The target is a HicB family antitoxin of a Rhodocyclales toxin-antitoxin system.

Target sequence: MSNELEHRGYKGSVEYNSEDRILFGKVLFIDSLLMYHGATVDEIEAAFRETVDSYLQHCEATGKQPNKPYSGSFNVRVGAERHRAAAQLAYRKGCSLNEVVCQALDGCLANEAPETAEDPCVDAPHASTPAEYRPLRREVA

Starting binder: SREELREKIFKLFRKYYREFKKSKNKEALKEELKKEVEALLRKYGEDDEDIIFYFYFFLERLN

The two are predicted to dock like this:
Amino acid sequence: MSNELEHRGYKGSVEYNSEDRILFGKVLFIDSLLMYHGATVDEIEAAFRETVDSYLQHCEATGKQPNKPYSGSFNVRVGAERHRAAAQLAYRKGCSLNEVVCQALDGCLANEAPETAEDPCVDAPHASTPAEYRPLRREVA
Amino acid sequence: SREELREKIFKLFRKYYREFKKSKNKEALKEELKKEVEALLRKYGEDDEDIIFYFYFFLERLN
Repeated sequence: MSNELEHRGYKGSVEYNSEDRILFGKVLFIDSLLMYHGATVDEIEAAFRETVDSYLQHCEATGKQPNKPYSGSFNVRVGAERHRAAAQLAYRKGCSLNEVVCQALDGCLANEAPETAEDPCVDAPHASTPAEYRPLRREVA
Repeated sequence: SREELREKIFKLFRKYYREFKKSKNKEALKEELKKEVEALLRKYGEDDEDIIFYFYFFLERLN
């Protein structure tokens, strides 16, 4: 499915431009823009590795923390209203704000997964049901 | 957003690549591209030394 390069835990894209007969790419899933290119498979693979190595060397030399893909940590701006509502929910549930965000992401990702064309909780009676009212069941609402 | 900015800069470079390959004055094109990237950064309200540093590092290797 994906056609990605990998080096030292970083992923990189490869995109072919047939008009100029060149390969372009960038390091994925990080905030920095690290680009590379090459005319052959060997060249772009080497360019990718060099780009990642240079990035890490620069971070070490300057004392900066390298941005890592798939670290489980990232920065978002969700707005004051969403922030307040999520914090209030975390308080009511006795869990961390981080846990609320993780649960929200799990829900969003389940909706986008191809093999989960529909969520399993549409009509499934599970032992733990967080929703107080469900459109498909009207037993307690 | 930062991802949208990154994508715009990437696409901007790809647009210039074809002209860069044809140009007899590659340094003028690099300067024009740098100005456009800096304008995008200002438009998005970003003061991002990382993007500038690594983009210029990449341009050095384009020759």

All structures and binding effects described here are computed predictions, not measurements.

Q: The binder's third helix packs Phe53 against target His58, and Tyr54 against target Leu34, Tyr55 and His58. Predict the outcome of F53L with Y54F on complex formation.

A: Complex formation is predicted to be essentially unaffected, so the starting binder remains the parent sequence. Both new side chains keep those contacts, and Phe54 adds target Ser54. Nonpolar packing seems sufficient here.

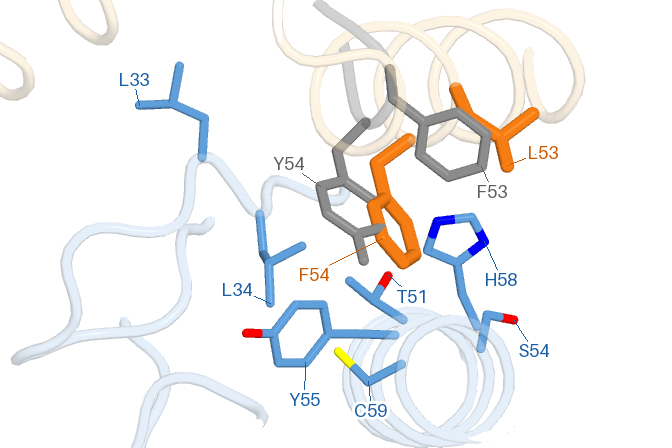
Y54F and F53L near target Leu34, Tyr55 and His58, with old side chains gray, new ones orange and target residues blue. Here and below, any dashes link polar atoms that lie close in one sampled model; only those that persist from model to model count as bonds in the text.

Q: Binder Arg6, in the first helix, hydrogen-bonds to the target backbone at Val27, Ile30 and Ser32. Binder Arg61, in the third, bonds to target Thr51. Would R6Q with R61K strengthen the modelled grip?

A: No, predicted binding stays roughly where it was. Gln6 bonds to the same target loop at Asp31 and Ser32, while Lys61 forms a salt bridge with target Glu50. The new polar contacts probably compensate for the old.

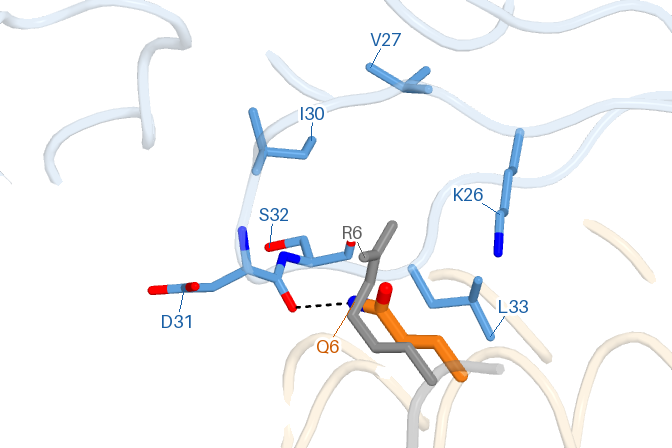
R6Q beside target Val27, Ile30, Asp31 and Ser32.

Q: Binder Arg14, in the first helix, forms a salt bridge with target Glu15, and binder Tyr54 touches target Leu34, Tyr55 and His58. Does the R14K, Y54V candidate hold on as well as before?

A: Yes, about as well in the prediction, and the parent sequence stays. Lys14 preserves the bridge and adds target Phe24, while Val54 retains only Leu34. Either the ring at 54 is dispensable or the lysine offsets its loss.

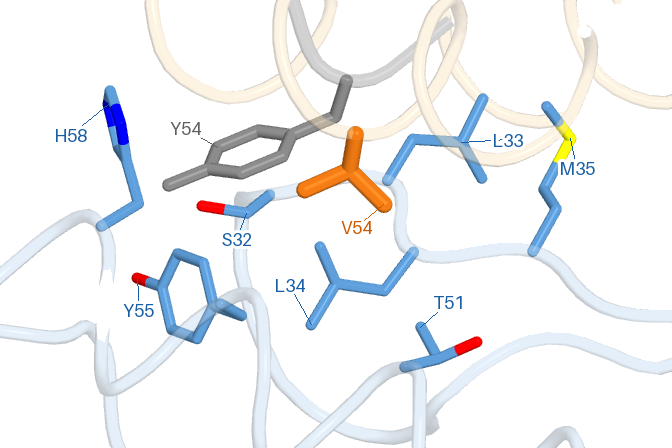
Y54V near target Leu34, Tyr55 and His58.

Q: Binder Phe10 lies across target Phe24, Gly25, Lys26 and Met35, and binder Arg14 pairs with target Glu15. Asp50, in the binder's third helix, engages target Ser32 and Lys64. Any binding penalty from F10Y, R14Q and D50E?

A: None; a bonus is predicted, and this becomes the parent sequence. Tyr10 keeps the packing and adds hydrogen bonds to target Glu15 and the Gly25 backbone. Gln14 bonds to that glutamate too, and binder Lys11 forms a salt bridge with it. Binder Glu50 keeps the bond to target Ser32. The richer polar network plausibly helps, though no substitution is tested alone.

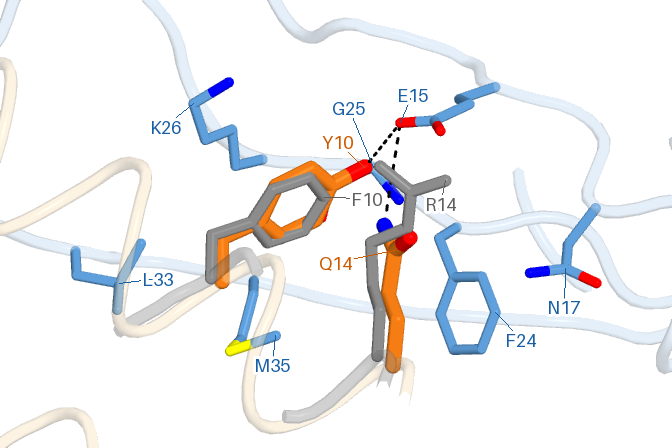
F10Y and R14Q near target Glu15, Phe24, Gly25 and Lys26.

Q: Binder Arg2, early in the first helix, pairs with target Asp31, and binder Arg6 bonds to the surrounding loop's backbone. Claim: the R2Q, R6Y candidate and the parent sequence bind about equally. True or false?

A: False; the candidate is predicted to bind worse. Gln2 only grazes target Asp31, and Tyr6 bonds to the backbone at that residue alone. A rigid ring may be poorly suited to reaching several backbone groups.

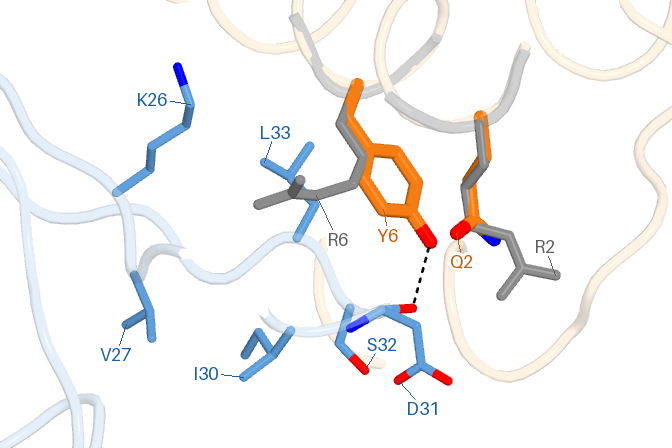
R6Y and R2Q beside target Ile30, Asp31, Ser32 and Leu33.

Q: Binder Glu4, in the first helix, has no lasting target contact, and binder Arg61 now just brushes target Ser54. Rate E4M with R61A as a modification to binding.

A: Beneficial, the prediction suggests, and both are carried forward. Met4 stays clear of the target, and Ala61 only skims target Pro135 and Arg137. Slight packing gains appear elsewhere, but the contacts do not really explain the improvement.

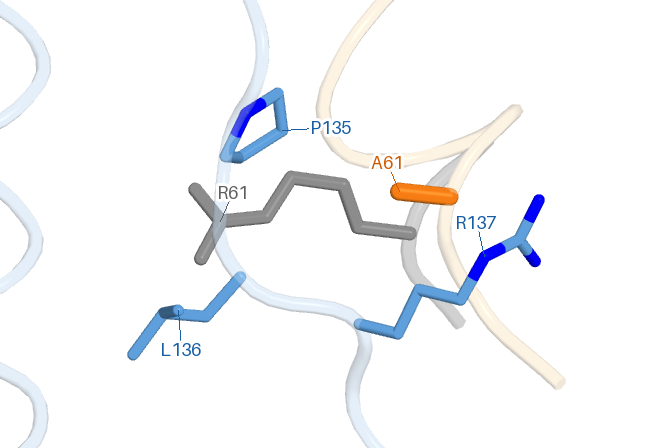
R61A near target Pro135, Leu136 and Arg137, with the old binder laid onto the new pose.

Q: Phe13, in the binder's first helix, rests on target Phe24 and Met35, and binder Phe53 on target His58. Predict the outcome of F13M with F53V.

A: Complex formation is predicted to be strongly disfavoured. Met13 keeps only Met35, and Val53 loses contact. The backbone hydrogen bond between binder Ile51 and target Leu33 also disappears. Methionine may cover the nonpolar patch less well than a ring, and valine, unlike leucine, seems too short to reach His58.

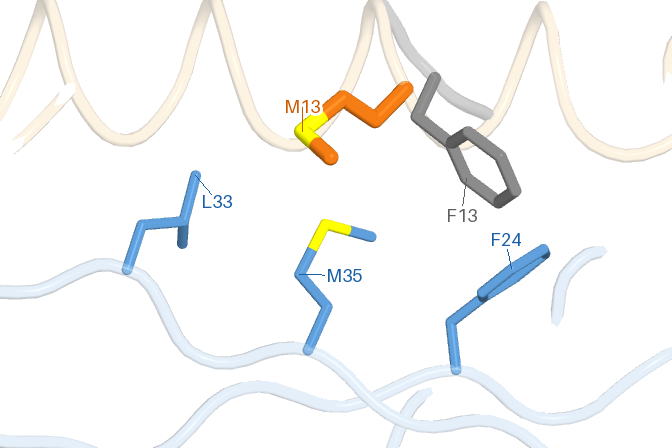
F13M near target Phe24, Leu33 and Met35.

Q: Phe58, in the binder's third helix, packs against target Met35 and His37. Binder Ala61 and the terminal Asn63 merely brush the target's tail. Would F58T, A61K and N63D strengthen the modelled grip?

A: No, the predicted grip is much weaker. Thr58 keeps only Met35, and Asp63 has no stable partner, although Lys61 gains target Glu50 and Ser54. Since lysine at 61 was tolerated earlier, losing the large nonpolar ring is a likelier cause.

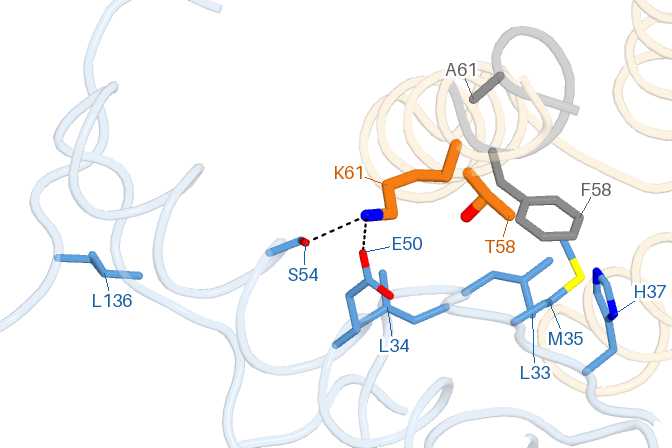
F58T and A61K near target Met35, His37, Glu50 and Ser54.

Q: Binder Arg2 pairs with target Asp31, and binder Phe53 leans on target His58. Does the R2H, F53Q candidate hold on as well as before?

A: No, it is predicted to hold on far less well. His2 loses contact. Gln53 hydrogen-bonds to target His58 and Lys64, but binder Tyr54 and Ile51 lose their bonds to target His58 and Leu33. New hydrogen bonds may not make up for a disturbed third helix.

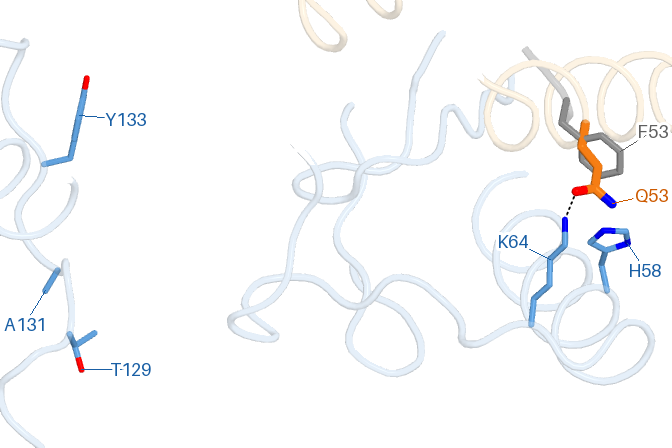
F53Q near target His58 and Lys64.

Q: In the binder's third helix, Glu49 has no regular partner and Phe57 packs against target Tyr133. Any binding penalty from E49I with F57L?

A: Yes, a large predicted penalty. Ile49 makes no contact either, and Leu57 touches target His58 instead. Binder Tyr10 and Ile51 lose their bonds to the target backbone. Losing the ring or placing a hydrophobic group away from the interface could be responsible.

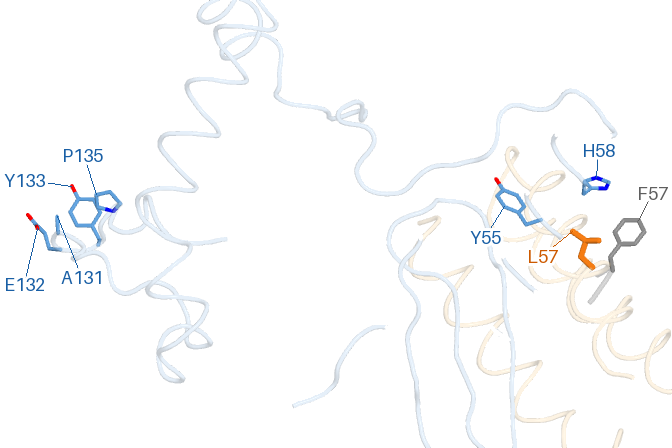
F57L near target His58 and Tyr133.

Q: Binder Lys11 pairs with target Glu15, binder Gln14 touches target Phe24, and binder Glu49 is unpartnered. Claim: the K11Q, Q14R, E49L candidate and the parent sequence bind about equally. True or false?

A: False; its predicted binding is far worse. Gln11 loses contact, Arg14 takes over the salt bridge, and Leu49 grazes the target loop around Ser32. The binder shifts, and its Phe13 leaves target Phe24. Both nonpolar replacements at 49 accompany large losses, which suggests, without proving, that a polar residue belongs there.

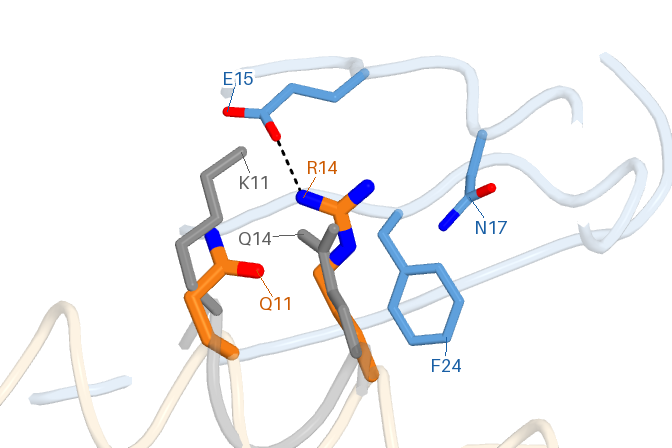
Q14R and K11Q near target Glu15, Asn17 and Phe24.

Q: Binder Tyr10 packs on the target strand around Gly25 and bonds to it and to target Glu15. Lys21, in the binder's first helix, touches target Val140 and Ala141, and binder Ala61 skims the same tail. Rate Y10M, K21F and A61L together.

A: Very harmful, by prediction. The model cannot place this candidate reliably, so its contacts are unknown. Methionine lacks tyrosine's ring and hydroxyl, a plausible cause, but the other substitutions may contribute.

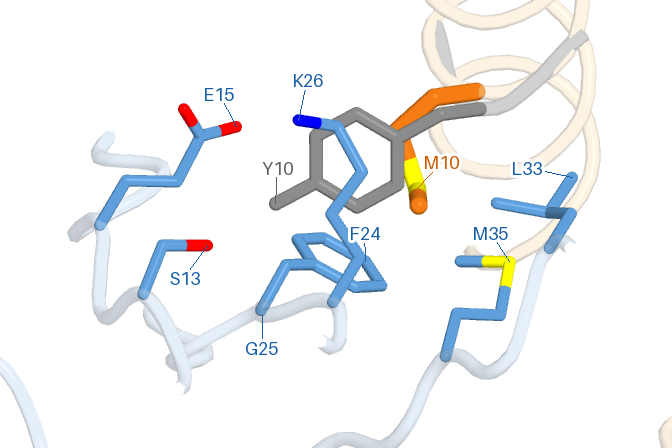
Y10M near target Glu15, Phe24, Gly25 and Met35, with the candidate laid onto the earlier design's pose.

Q: In the binder's first helix, Tyr17 touches target Asp20, Ile22, Phe24 and Val140, while Phe20 has no persistent contact. Predict the outcome of Y17F with F20W.

A: Complex formation is predicted to be heavily disfavoured. Phe17 keeps Ile22 and Phe24 and gains target His37, but loses Asp20 and Val140. Trp20 stays off the target. Binder Arg6 and Ile51 lose bonds to the target backbone, so perhaps the missing hydroxyl or the bulkier tryptophan alters how the helices sit.

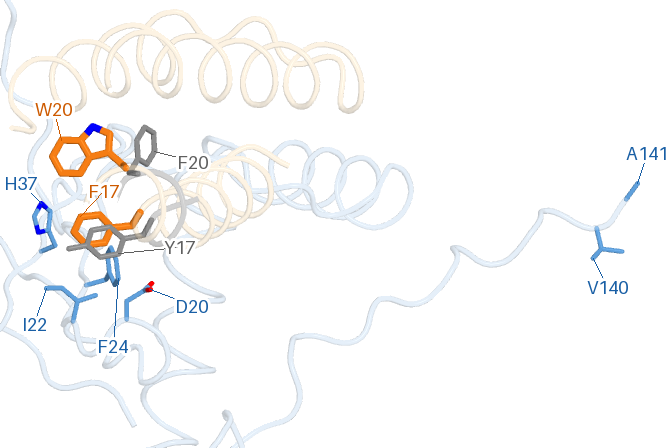
Y17F and F20W near target Asp20, Ile22, Phe24 and His37.

Q: Binder Arg2 pairs with target Asp31, and Asp47, in the loop before the binder's third helix, has no consistent partner. Would R2H with D47Y strengthen the modelled grip?

A: Yes, stronger binding is predicted, making this the parent sequence. His2 only brushes target Asp31 and Tyr47 makes no lasting contact, so the gain is unexplained. The salt bridge appears dispensable, which points to F53Q as the likelier problem in the earlier R2H candidate.

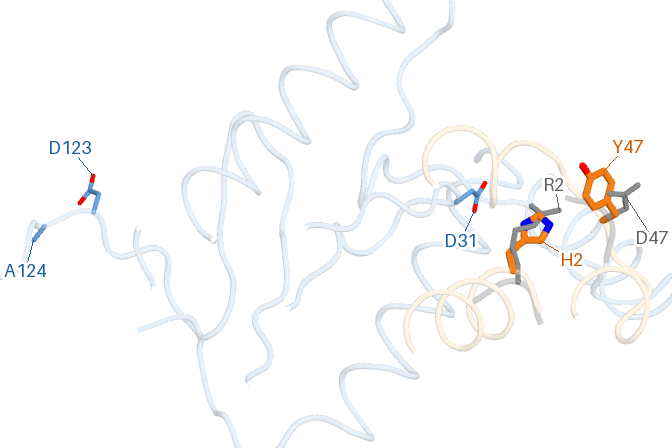
R2H and D47Y with target Asp31, Asp123 and Ala124.

Q: Binder Arg6 bonds to the target loop's backbone, despite lying near the like charge of target Lys26. Binder Phe53 packs on target His58. Does the R6M, F53Y candidate hold on as well as before?

A: No, far less well in the prediction. Tyr53 adds a hydrogen bond to target His58, but Met6 barely reaches target Asp31 and Leu33, and binder Glu50 loses its salt bridge to target Lys64. Methionine cannot donate arginine's hydrogen bonds, which probably loosens the hold on the loop.

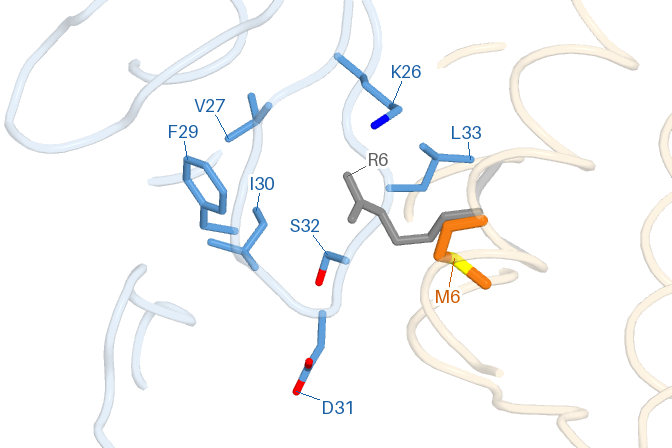
R6M beside target Lys26, Val27, Ile30 and Ser32.

Q: Binder Arg6 bonds to the backbone of target Val27, Ile30 and Ser32, while Leu62, near the binder's end, grazes target His37. Any binding penalty from R6M with L62I?

A: Yes, a penalty is predicted. Ile62 grazes His37 much as before, while Met6 packs on target Leu33 without the backbone bonds. Losses in both R6M candidates suggest those bonds outweigh any repulsion from target Lys26.

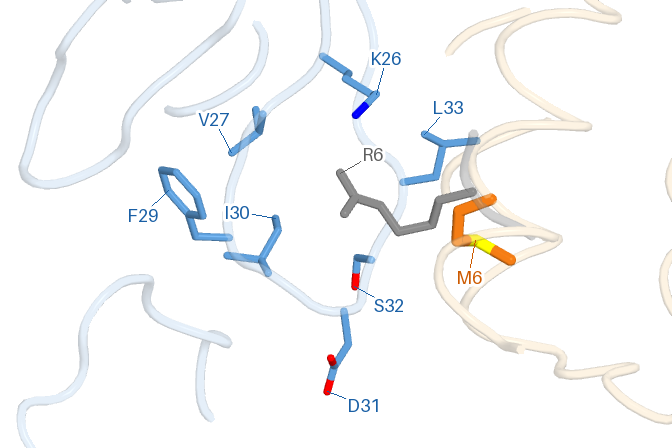
R6M near target Ile30, Asp31, Ser32 and Leu33.

Q: Binder Tyr10 bonds to target Glu15 and Gly25. Arg18, in the binder's first helix, bonds to the backbone of target Glu19 and pairs with target Asp20. Claim: the Y10H, R18K candidate and the parent sequence bind about equally. True or false?

A: False; weaker binding is predicted. His10 preserves the packing but neither hydrogen bond, probably because it is shorter. Lys18 moves the salt bridge to target Glu19 and gives up the backbone bond, which may also cost something.

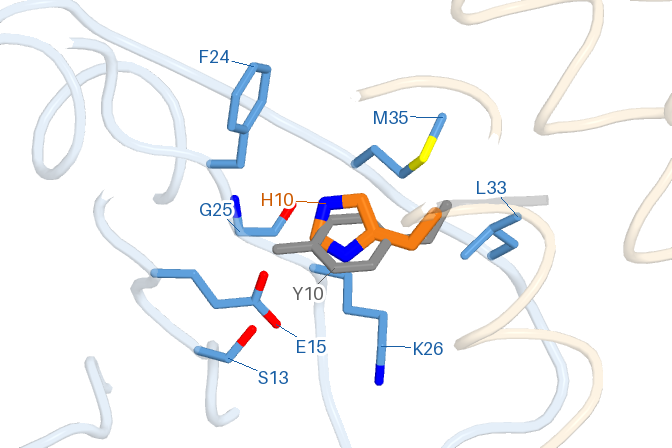
Y10H near target Glu15, Phe24, Gly25 and Lys26.

The best design carries R2H, E4M, F10Y, R14Q, D47Y, D50E and R61A. It is predicted to bind far better than the starting binder, with a confidently modelled interface.

Final sequence: SHEMLREKIYKLFQKYYREFKKSKNKEALKEELKKEVEALLRKYGEYDEEIIFYFYFFLEALN

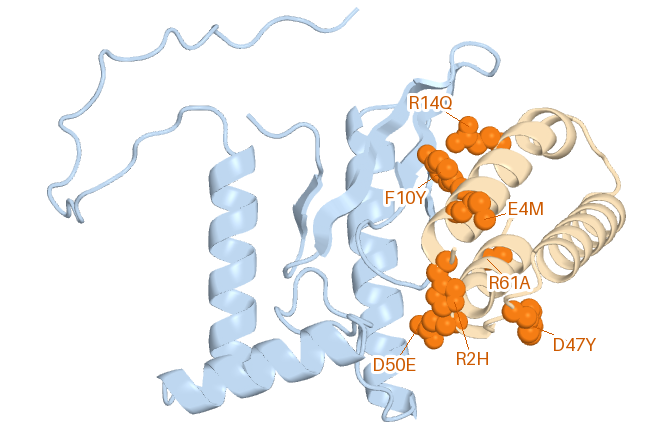
The final complex, with the target pale blue, the binder pale orange and side chains that differ from the start as orange spheres.

Because every candidate combines substitutions, the lessons for single positions are inferences. The predictions favour aromatic rings at binder positions 10, 13, 17 and 58, covering the target surface around Phe24, Met35 and His37. Tyrosine suits position 10, where it also bonds to target Glu15 and Gly25. Position 6 favours a flexible hydrogen-bond donor, arginine or glutamine, for the target loop from Val27 to Ser32. Binder Glu7, Lys11 and Arg18 complement the charges of target Lys26, Glu15 and Asp20, respectively.

In the binder's third helix, the predictions favour Glu50 facing target Ser32 and Lys64, an intact backbone bond from Ile51 to target Leu33, and phenylalanine or leucine at 53 against target His58. Binder positions 2, 54 and 61 appear more forgiving. They argue against methionine or tyrosine at 6, nonpolar residues at 49, polar groups or valine at 53, and smaller replacements for the rings at 10, 13, 57 and 58.